An arginine on a helix of D,D-heptose 1,7-bisphosphate phosphatase, from Burkholderiaceae, marked the spot where both chains of our antibody Fv met their target. Every structure and effect described here was computed, and no binding measurement entered into it.

The target was this sequence: MEHEQRLIILSRDGVINEDRGVIATPDDWVALPDSLKAIARLNRAHFRVVVATNQPGIMQGKLNVFDLNAIHKKMHEEVEAAGGYIEAVFFCPHTPDAGCSCRKPSPTMLQEIADRFEVPLNEVIYVGDTINDMNAAQRAGCQPFLVLTGQGNMTYAKGDVPDAAHVRVNLAAVVKELVGVV

We began with this design: VH: EVQLVQSGAEVKKPGESLKISCKGSGYTFTDYIIGWVRQMPGKGLEWMGDIHSFTLGTTYSEKFKVQVTISADKSISTAYLQWSSLKASDTAMYYCAREREEDEEDIVLVFAYWGQGTLVTVSS VL: DIVMTQTPLSLSVTPGQPASISCRSSQSLTTSNGNSFLHWYLQKPGQSPQLLIYKASDRYSGVPDRFSGSGSGTDFTLKISRVEAEDVGVYYCSQSIRTLVTFGQGTKVEIK

In silico complex, binder last:
């Protein structure tokens, strides 16, 4: 029997790091408590970890791609220091009114990731904190997890969250359910 | 007390199958990774791969990836190493090992508890 | 794959004298915050391996304080301040970055 590596896709802001509005510099990027160790726990349980994030600040001119790369360099370094690894980061630079195909709640980024990693969409777990995340997961056919960090409490309170979504207090709680450790 | 007790020595012929075991006790089996390490006669240690006892997900060294299968049975707290067709070059001591308890600061895979070893001899 | 190279491969020591073993990796094992994914094991004659040092310098529980580890990046050292008869065996360095594990070739320590 062949052994399958599982795939989990994480939204960035509000899941991995604090949601501080626009994250334009590395100093603005601050990891949430226990989120970095949670990523490491996923890796040691043989999950491939990928990030999918909307970054409309790029189209708005609030940061450029070099700024984004510097932010992601800090993110990768802090994840690695905790013993973890993010395999790839996908982002959409567009505002909601740009008419693009990549911005969540479009399922396109999730579909692209699943195709590249050769994993059926119904076996992919997606963790997010917004209704856009939940709708993207539902439309893609991924297994949706809503965290209550970031915008998650507001998202949950509005009542529009798909019935299939699993609601957890933070990324660490999602990971505890998936891999059985604290 | 954490203990890893391995199955007994094996004498096999080339082409035969084999499944050796590693039973964990004194801890919650599903909380820890179990690794397998080969030591050929007079040689050093080689990591073969490991298994996450909760998810049953595996990682293999590229050298061993198609040569062995690592598995576990949670209900009896036992990890396994298995060959479908043994070769004479598989003659070695095989250890199972459990990872150390994690630190508050980070997750580091390091093997703190070791089984007694299973000697496998493959000869015509 | 990350290659681990130990020197020397064999070491003969008078009891009470210090010993030093070097381990070099083909890639850095040290993260930006200074954590090193480098570990040391001892295999005494006829025994299973046992953990001595993890994360380059952290002594595992029950390991005598005559054992110390140091180093960063690609270069690491295990020191035994005063070798005792029970310290004979083969010493291995090991790395575990990104959940993949490799061992050095081993260093055999003997008493003169």
């Amino acid at each position: 029997m062949e052994h399958e590596q599982r795939l989990i896709i994480l939204s960035r802001d509000g899941v991995i790091n604090e949601d501080r509005g626009v994250i334009a510099t590395p100093d603005d990027w601050v990891a949430l408590p226990d989120s970095l160790k949670a990523i490491a726990r996923l890796n040691r349980a043989h999950f491939r970890v990928v990030v999918a994030t909307n970054q409309p600040g790029i189209m708005q001119g609030k940061l450029n791609v070099f700024d984004l790369n510097a932010i992601h360099k800090k993110m990768h370094e802090e994840v690695e220091a905790a013993g973890g690894y993010i395999e790839a980061v996908f982002f959409c630079p567009h505002t909601p009114d740009a008419g693009c195909s990549c911005r969540k709640p479009s399922p396109t980024m999730l579909q692209e990731i699943a195709d590249r990693f050769e994993v059926p969409l119904n076996e992919v777990i997606y963790v997010g904190d917004t209704i856009n995340d939940m709708n993207a997961a539902q439309r893609a056919g991924c297994q949706p997890f809503l965290v209550l960090t970031g915008q998650g409490n507001m998202t949950y309170a509005k009542g529009d969250v798909p019935d299939a979504a699993h609601v957890r207090v933070n990324l660490a709680a999602v990971v505890k359910e998936l891999v059985g450790v604290v | 007390e954490v203990q890893l007790v391995q199955s007994g020595a094996e004498v096999k012929k080339p082409g035969e199958s084999l499944k050796i075991s590693c039973k964990g006790s004194g801890y919650t089996f599903t909380d820890y990774i179990i690794g397998w390490v080969r030591q050929m006669p007079g040689k050093g240690l080689e990591w073969m791969g490991d298994i996450h006892s909760f998810t049953l997900g595996t990682t293999y060294s590229e050298k061993f990836k198609v040569q062995v299968t690592i598995s576990a049975d949670k209900s009896i707290s036992t990890a396994y190493l298995q060959w479908s067709s043994l070769k004479a070059s598989d003659t070695a001591m095989y250890y199972c090992a459990r990872e150390r308890e994690e630190d508050e600061e980070d997750i580091v895979l390091v093997f703190a508890y070791w089984g007694q070893g299973t000697l496998v001899t493959v000869s015509s | 794959d990350i290659v681990m190279t130990q020197t020397p491969l064999s070491l003969s020591v008078t009891p009470g004298q210090p010993a030093s073993i070097s381990c070099r990796s083909s890639q850095s094992l040290t993260t930006s915050n200074g954590n090193s994914f480098l570990h040391w094991y001892l295999q005494k004659p006829g025994q299973s391996p046992q953990l001595l040092i993890y994360k380059a310098s952290d002594r595992y529980s029950g390991v005598p304080d005559r054992f110390s580890g140091s180093g960063s990046g690609t270069d690491f050292t295990l020191k035994i301040s005063r070798v005792e008869a029970e310290d004979v065996g083969v010493y291995y360095c090991s790395q575990s970055i990104r959940t993949l594990v490799t061992f050095g070739q081993g260093t055999k320590v003997e008493i003169k």

Binder residues carry H: or L: for the heavy or light chain, target residues have no prefix, and numbering is sequential along each chain. Our arginine was R44, flanked by basic K37 and R41 on one side and the H46 loop on the other. Each variant was built on and compared with the reference, the best design so far.

## Variant 1: L:T99N

L:T99N, in CDR-L3, was predicted to improve binding and became the reference. Threonine had rested against R44, whereas asparagine only grazed N43 and R44. These contacts did not explain the gain.

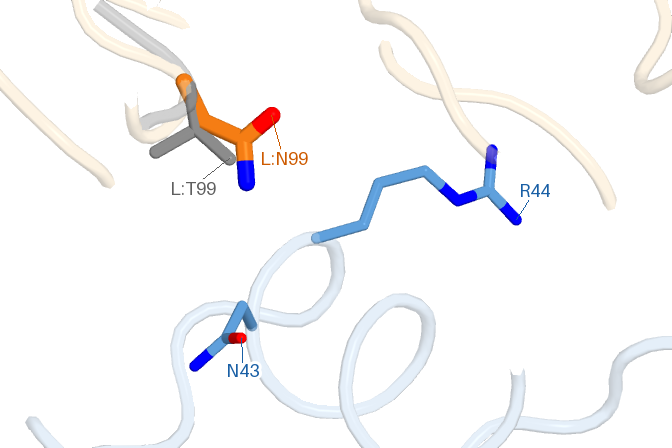
L:T99N is shown with the old side chain gray, the new one orange, and target residues N43 and R44 blue. Only one of the repeated predictions is pictured each time, with dashes for its possible hydrogen bonds; the text goes by what most predictions agree on, which may be fewer bonds.

## Variant 2: L:T31Y

In CDR-L1, L:T31Y left predicted binding about the same and was not kept. Tyrosine lay against E80 and A81, as threonine had, while L:S32 lost touch with E77. The larger ring found no new partner.

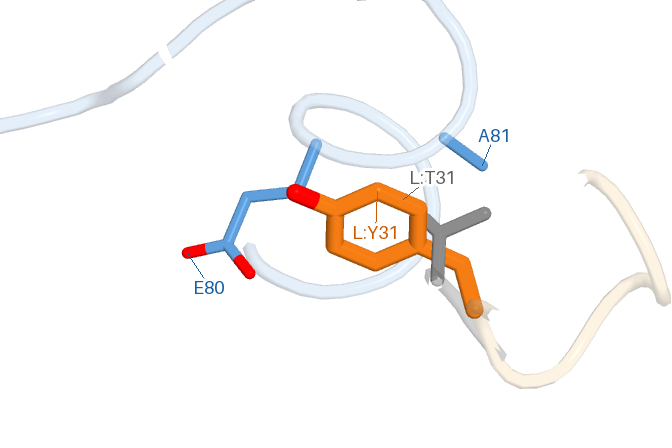
L:T31Y is shown beside E80 and A81.

## Variant 3: H:I107K

H:I107K, in CDR-H3, made little predicted difference, so the reference stood. Lysine retained isoleucine's packing against K37, A40, R41 and R44 and its backbone hydrogen bond with A82. It added a bond to the V182 backbone but brought positive charge near both arginines, and bonds to H46 were lost elsewhere. Gains and losses may have cancelled.

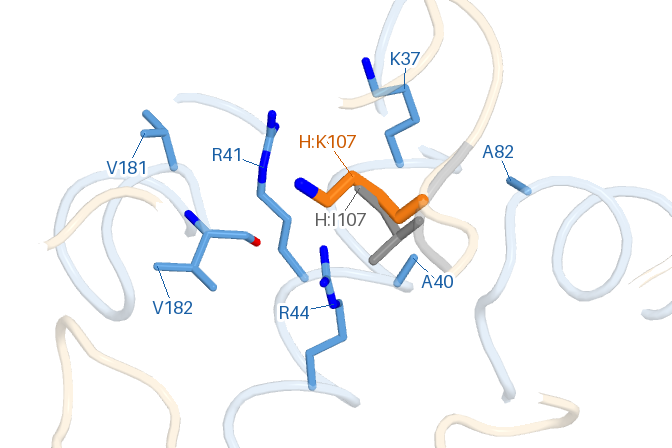
H:I107K appears among K37, A40, R41, R44, A82 and V182.

## Variant 4: L:F37Y and L:R98L

With L:F37Y and L:R98L together, the design was predicted to bind far more weakly, and both were dropped. Tyrosine stayed against G83 and added hydrogen bonds to the E80 and G83 backbones. Leucine still touched Y85 but gave up arginine's hydrogen bond to it and the salt bridge with E80. Losing that charge pair was a plausible cause, though neither replacement was tested alone.

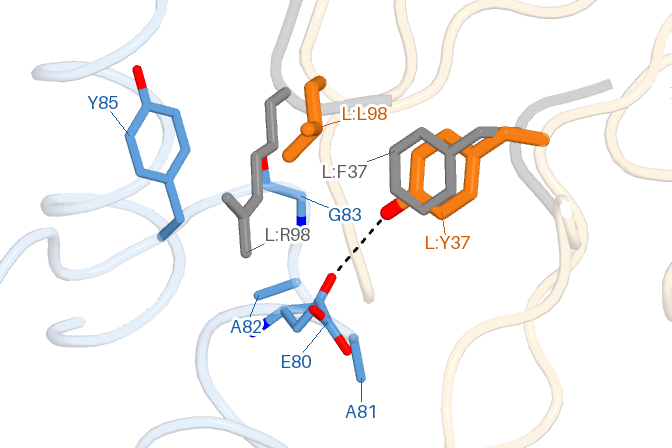
L:F37Y and L:R98L are shown with E80, G83 and Y85.

## Variant 5: L:T31H

L:T31H was predicted to impair binding and was set aside. Histidine met E80 and A81, just as threonine and tyrosine had, but L:N35 lost its hydrogen bond to the A81 backbone. Since tyrosine had been tolerated, that loss seemed a likelier reason than bulk alone.

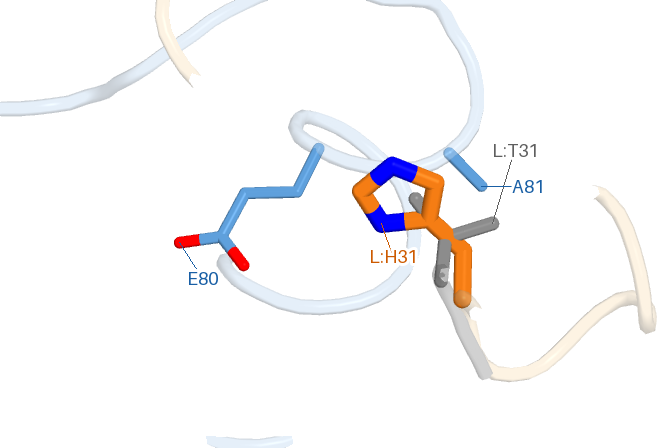
L:T31H appears next to E80 and A81.

## Variant 6: L:S32K

Predicted binding hardly moved with L:S32K, and serine stayed. Both side chains leaned on E77, and lysine formed no salt bridge despite its complementary charge.

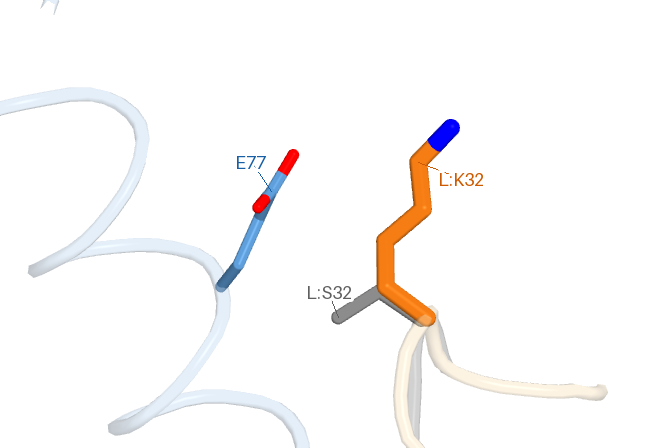
L:S32K is shown with E77.

## Variant 7: H:L56Q

H:L56Q, in CDR-H2, was predicted to be neutral and was not adopted. Leucine and glutamine each merely brushed the target's H3, which probably left polarity little to influence.

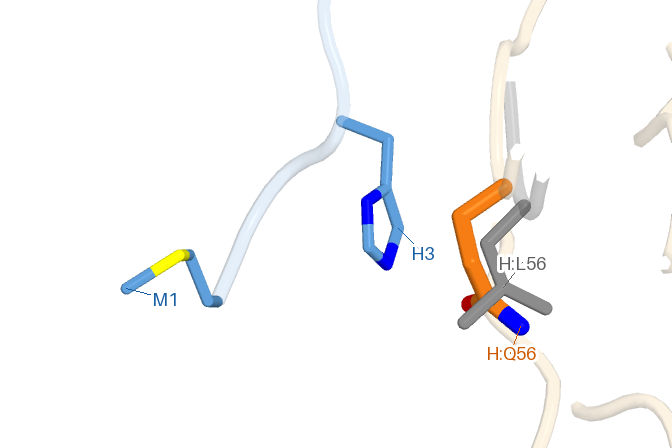
H:L56Q appears near target residues M1 and H3.

## Variant 8: H:E99Y

H:E99Y, in CDR-H3, was predicted to impair binding severely, so glutamate remained. It had both packed against R44 and formed a salt bridge with it. Neutral tyrosine scarcely reached the arginine, and new packing from H:L109 apparently could not replace the charge pairing.

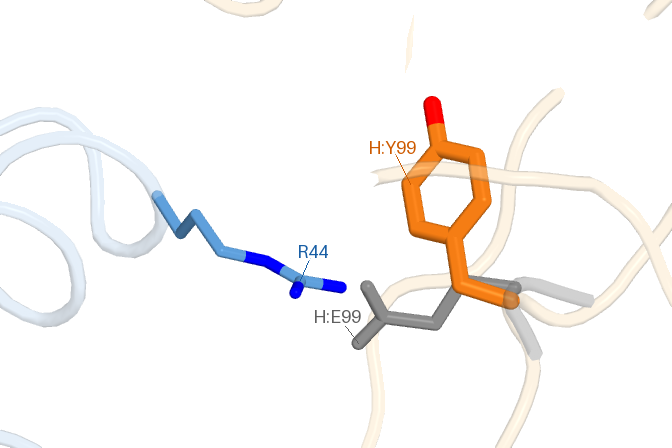
H:E99Y is shown beside R44.

## Variant 9: H:T58M and H:I107L

Combining H:T58M and H:I107L left predicted binding much as before, and neither was kept. Threonine had only skimmed the target's H3 and H46, whereas methionine bonded to H46 through its backbone, although H:D50 lost its own bond there. Leucine preserved isoleucine's contacts except with K37. The pair's separate effects remained unknown.

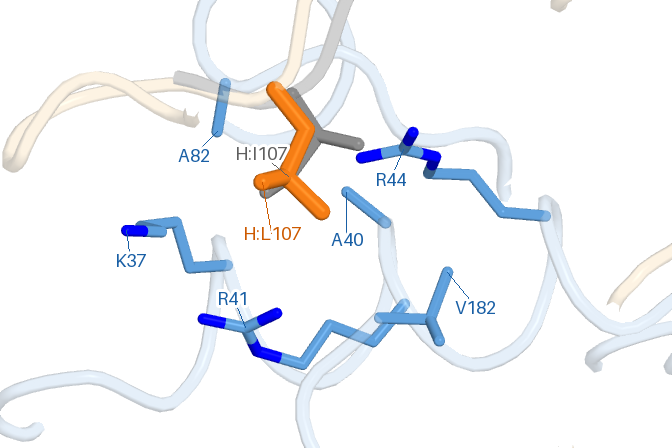
H:I107L appears with K37, A40, R41, R44 and A82.

## Variant 10: H:E105Q

H:E105Q had no appreciable predicted effect, and the reference held. Glutamate had made only glancing contact with K37, and glutamine did likewise with K37 and A82. Unlike H:E99, this acid had no salt bridge to lose.

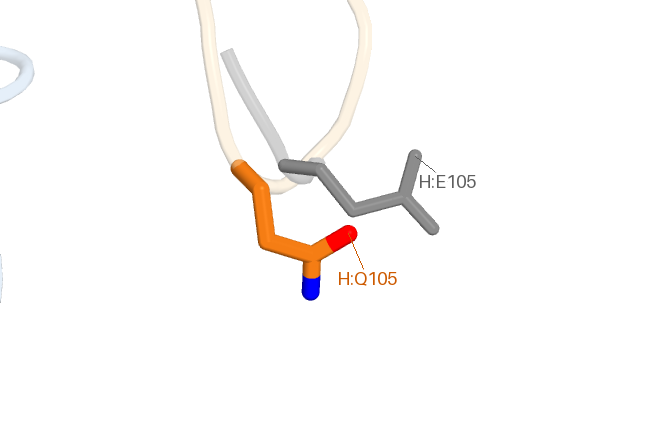
H:E105Q is shown with no target residue close enough to draw.

## Variant 11: H:G57L

The H:G57L variant was predicted to bind far more tightly and became the reference. Glycine had offered only a backbone hydrogen bond to H46. Leucine instead nestled against E4, Q5, R6, H46 and F47, suggesting that it filled vacant space beside CDR-H2. Around it, H:I33 gained packing with H46, H:T58 formed a backbone bond with E4, and H:T59 bonded to Q5.

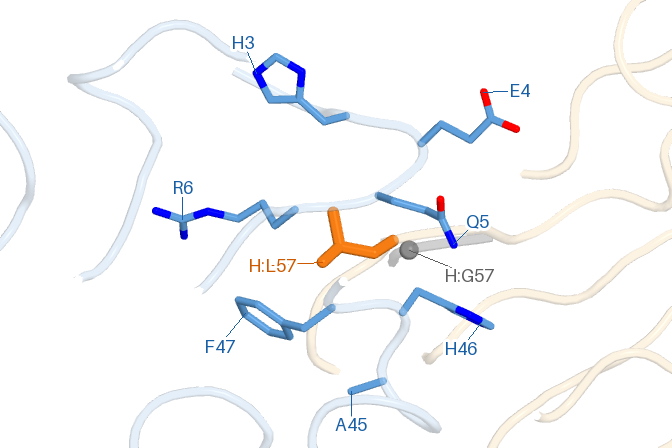
H:G57L appears among E4, Q5, R6, H46 and F47.

## Variant 12: H:T55H

Much weaker binding was predicted for H:T55H, which was discarded. Threonine had hydrogen-bonded to the A45 backbone while resting on V179. Histidine traded these for contact with F47 and a bond to the L178 backbone, while H:I33 parted from H46 and H:H52 from V179. The ring seemed to disturb a fit that suited a small hydroxyl side chain.

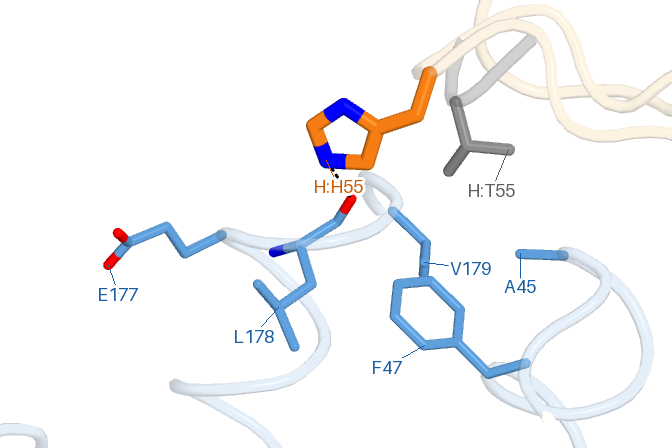
H:T55H is shown with A45, F47, L178 and V179.

## Variant 13: H:L57R

H:L57R was predicted to impair binding greatly, so leucine stayed. Arginine still touched R6 and H46 and regained the backbone bond to H46, but it lost E4, Q5 and F47, and neighbouring hydrogen bonds disappeared. Its positive charge also lay close to R6. Repulsion and poorer packing probably both contributed.

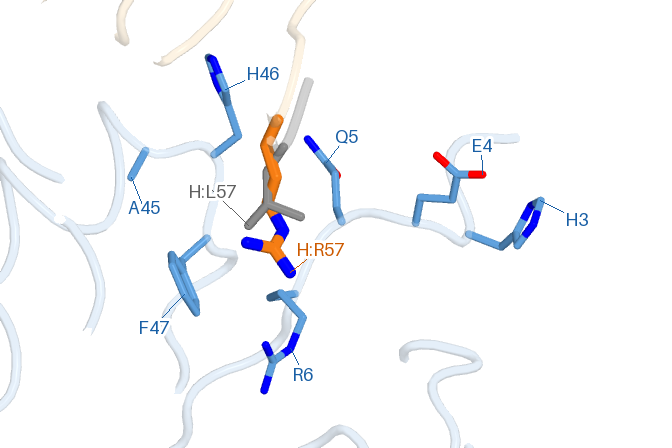
H:L57R appears with E4, Q5, R6, H46 and F47.

## Variant 14: H:T59Y and H:D106M

Together, H:T59Y and H:D106M were predicted to improve binding, and both entered the reference. Tyrosine lay against Q5 and H46 without threonine's hydrogen bonds, and methionine touched A82 as aspartate had. Contacts with E4, K37 and A81 were lost elsewhere. Added nonpolar surface may have helped, but neither replacement could be credited alone.

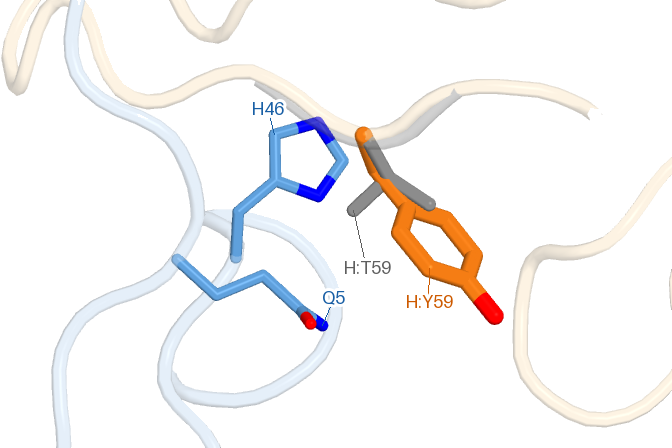
H:T59Y is shown beside Q5 and H46.

## Variant 15: H:M106I

The H:M106I variant was predicted to bind about equally well, and methionine was retained. Isoleucine reached A81 as well as A82, while H:D103 regained its backbone bond to K37 and L:N33 its contact with A81. These additions brought no evident benefit.

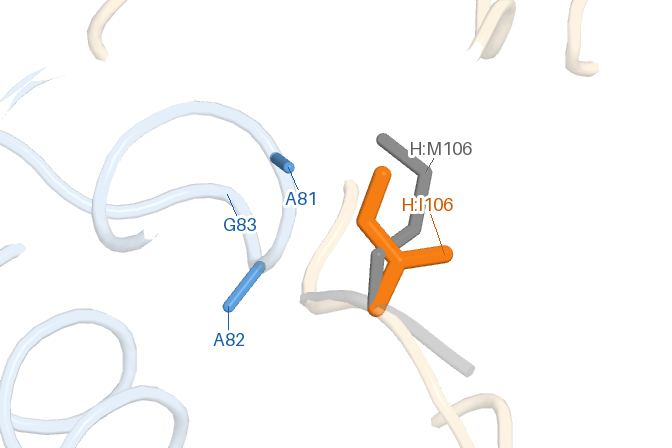
H:M106I appears near A81, A82 and G83.

## Variant 16: H:H52V

With H:H52V, the design was predicted to bind more weakly, so histidine stayed. Its ring had spanned R44, A45 and V179, whereas valine met A45 and H46. H:T55 also lost its hold on A45 and V179, and H:I33 on H46, suggesting that histidine helped position its neighbours.

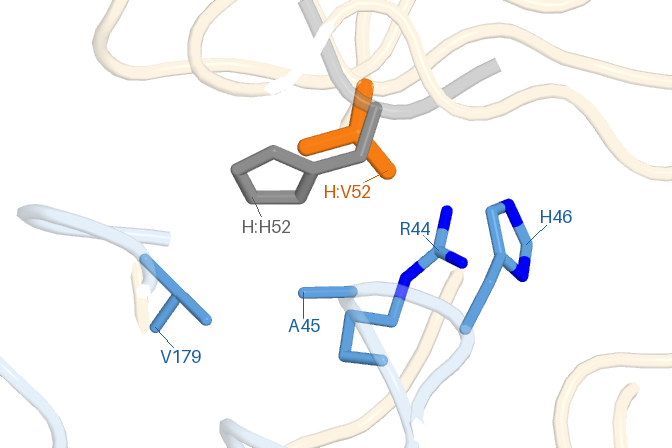
H:H52V is shown with R44, A45, H46 and V179.

## The overall picture

The best design was variant 14, which carried L:T99N, H:G57L, H:T59Y and H:D106M. It was predicted to bind far more tightly than the start, with a confidently modelled interface.

Its sequence was: VH: EVQLVQSGAEVKKPGESLKISCKGSGYTFTDYIIGWVRQMPGKGLEWMGDIHSFTLLTYYSEKFKVQVTISADKSISTAYLQWSSLKASDTAMYYCAREREEDEEMIVLVFAYWGQGTLVTVSS VL: DIVMTQTPLSLSVTPGQPASISCRSSQSLTTSNGNSFLHWYLQKPGQSPQLLIYKASDRYSGVPDRFSGSGSGTDFTLKISRVEAEDVGVYYCSQSIRNLVTFGQGTKVEIK

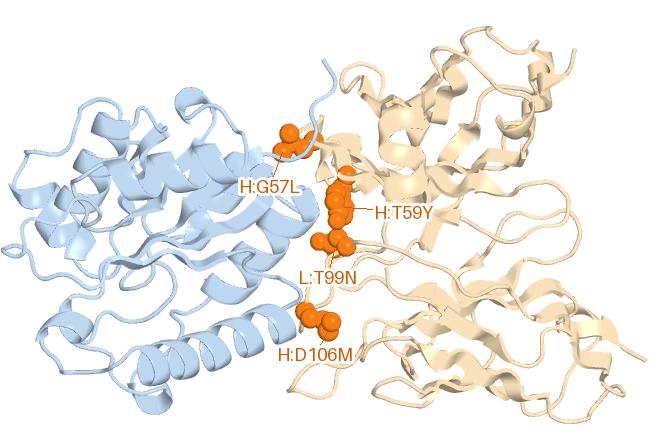
The whole complex shows the target in pale blue, the binder in pale orange, and side chains changed from the start as orange spheres.

So what did this target want? The predictions favored charges with direct partners: H:E99 for R44 and, less certainly, L:R98 for E80. H:E102 paired with K37 and R41 but was never varied. In CDR-H2, they favored hydrophobic H:L57 against R6, H46 and F47, small polar H:T55 at the A45 backbone, and the ring of H:H52 alongside. They also favored the amide of L:N99, which bonded to the N43 backbone in the final model, and the larger, less polar H:Y59 and H:M106 as a pair.

Positions L:32, H:56, H:105 and H:107 tolerated the replacements tried. The changes to avoid, by these predictions, were removing the acid that met R44, placing arginine beside R6, shrinking H:H52 to valine, introducing histidine at H:55 or L:31, and combining L:F37Y with L:R98L.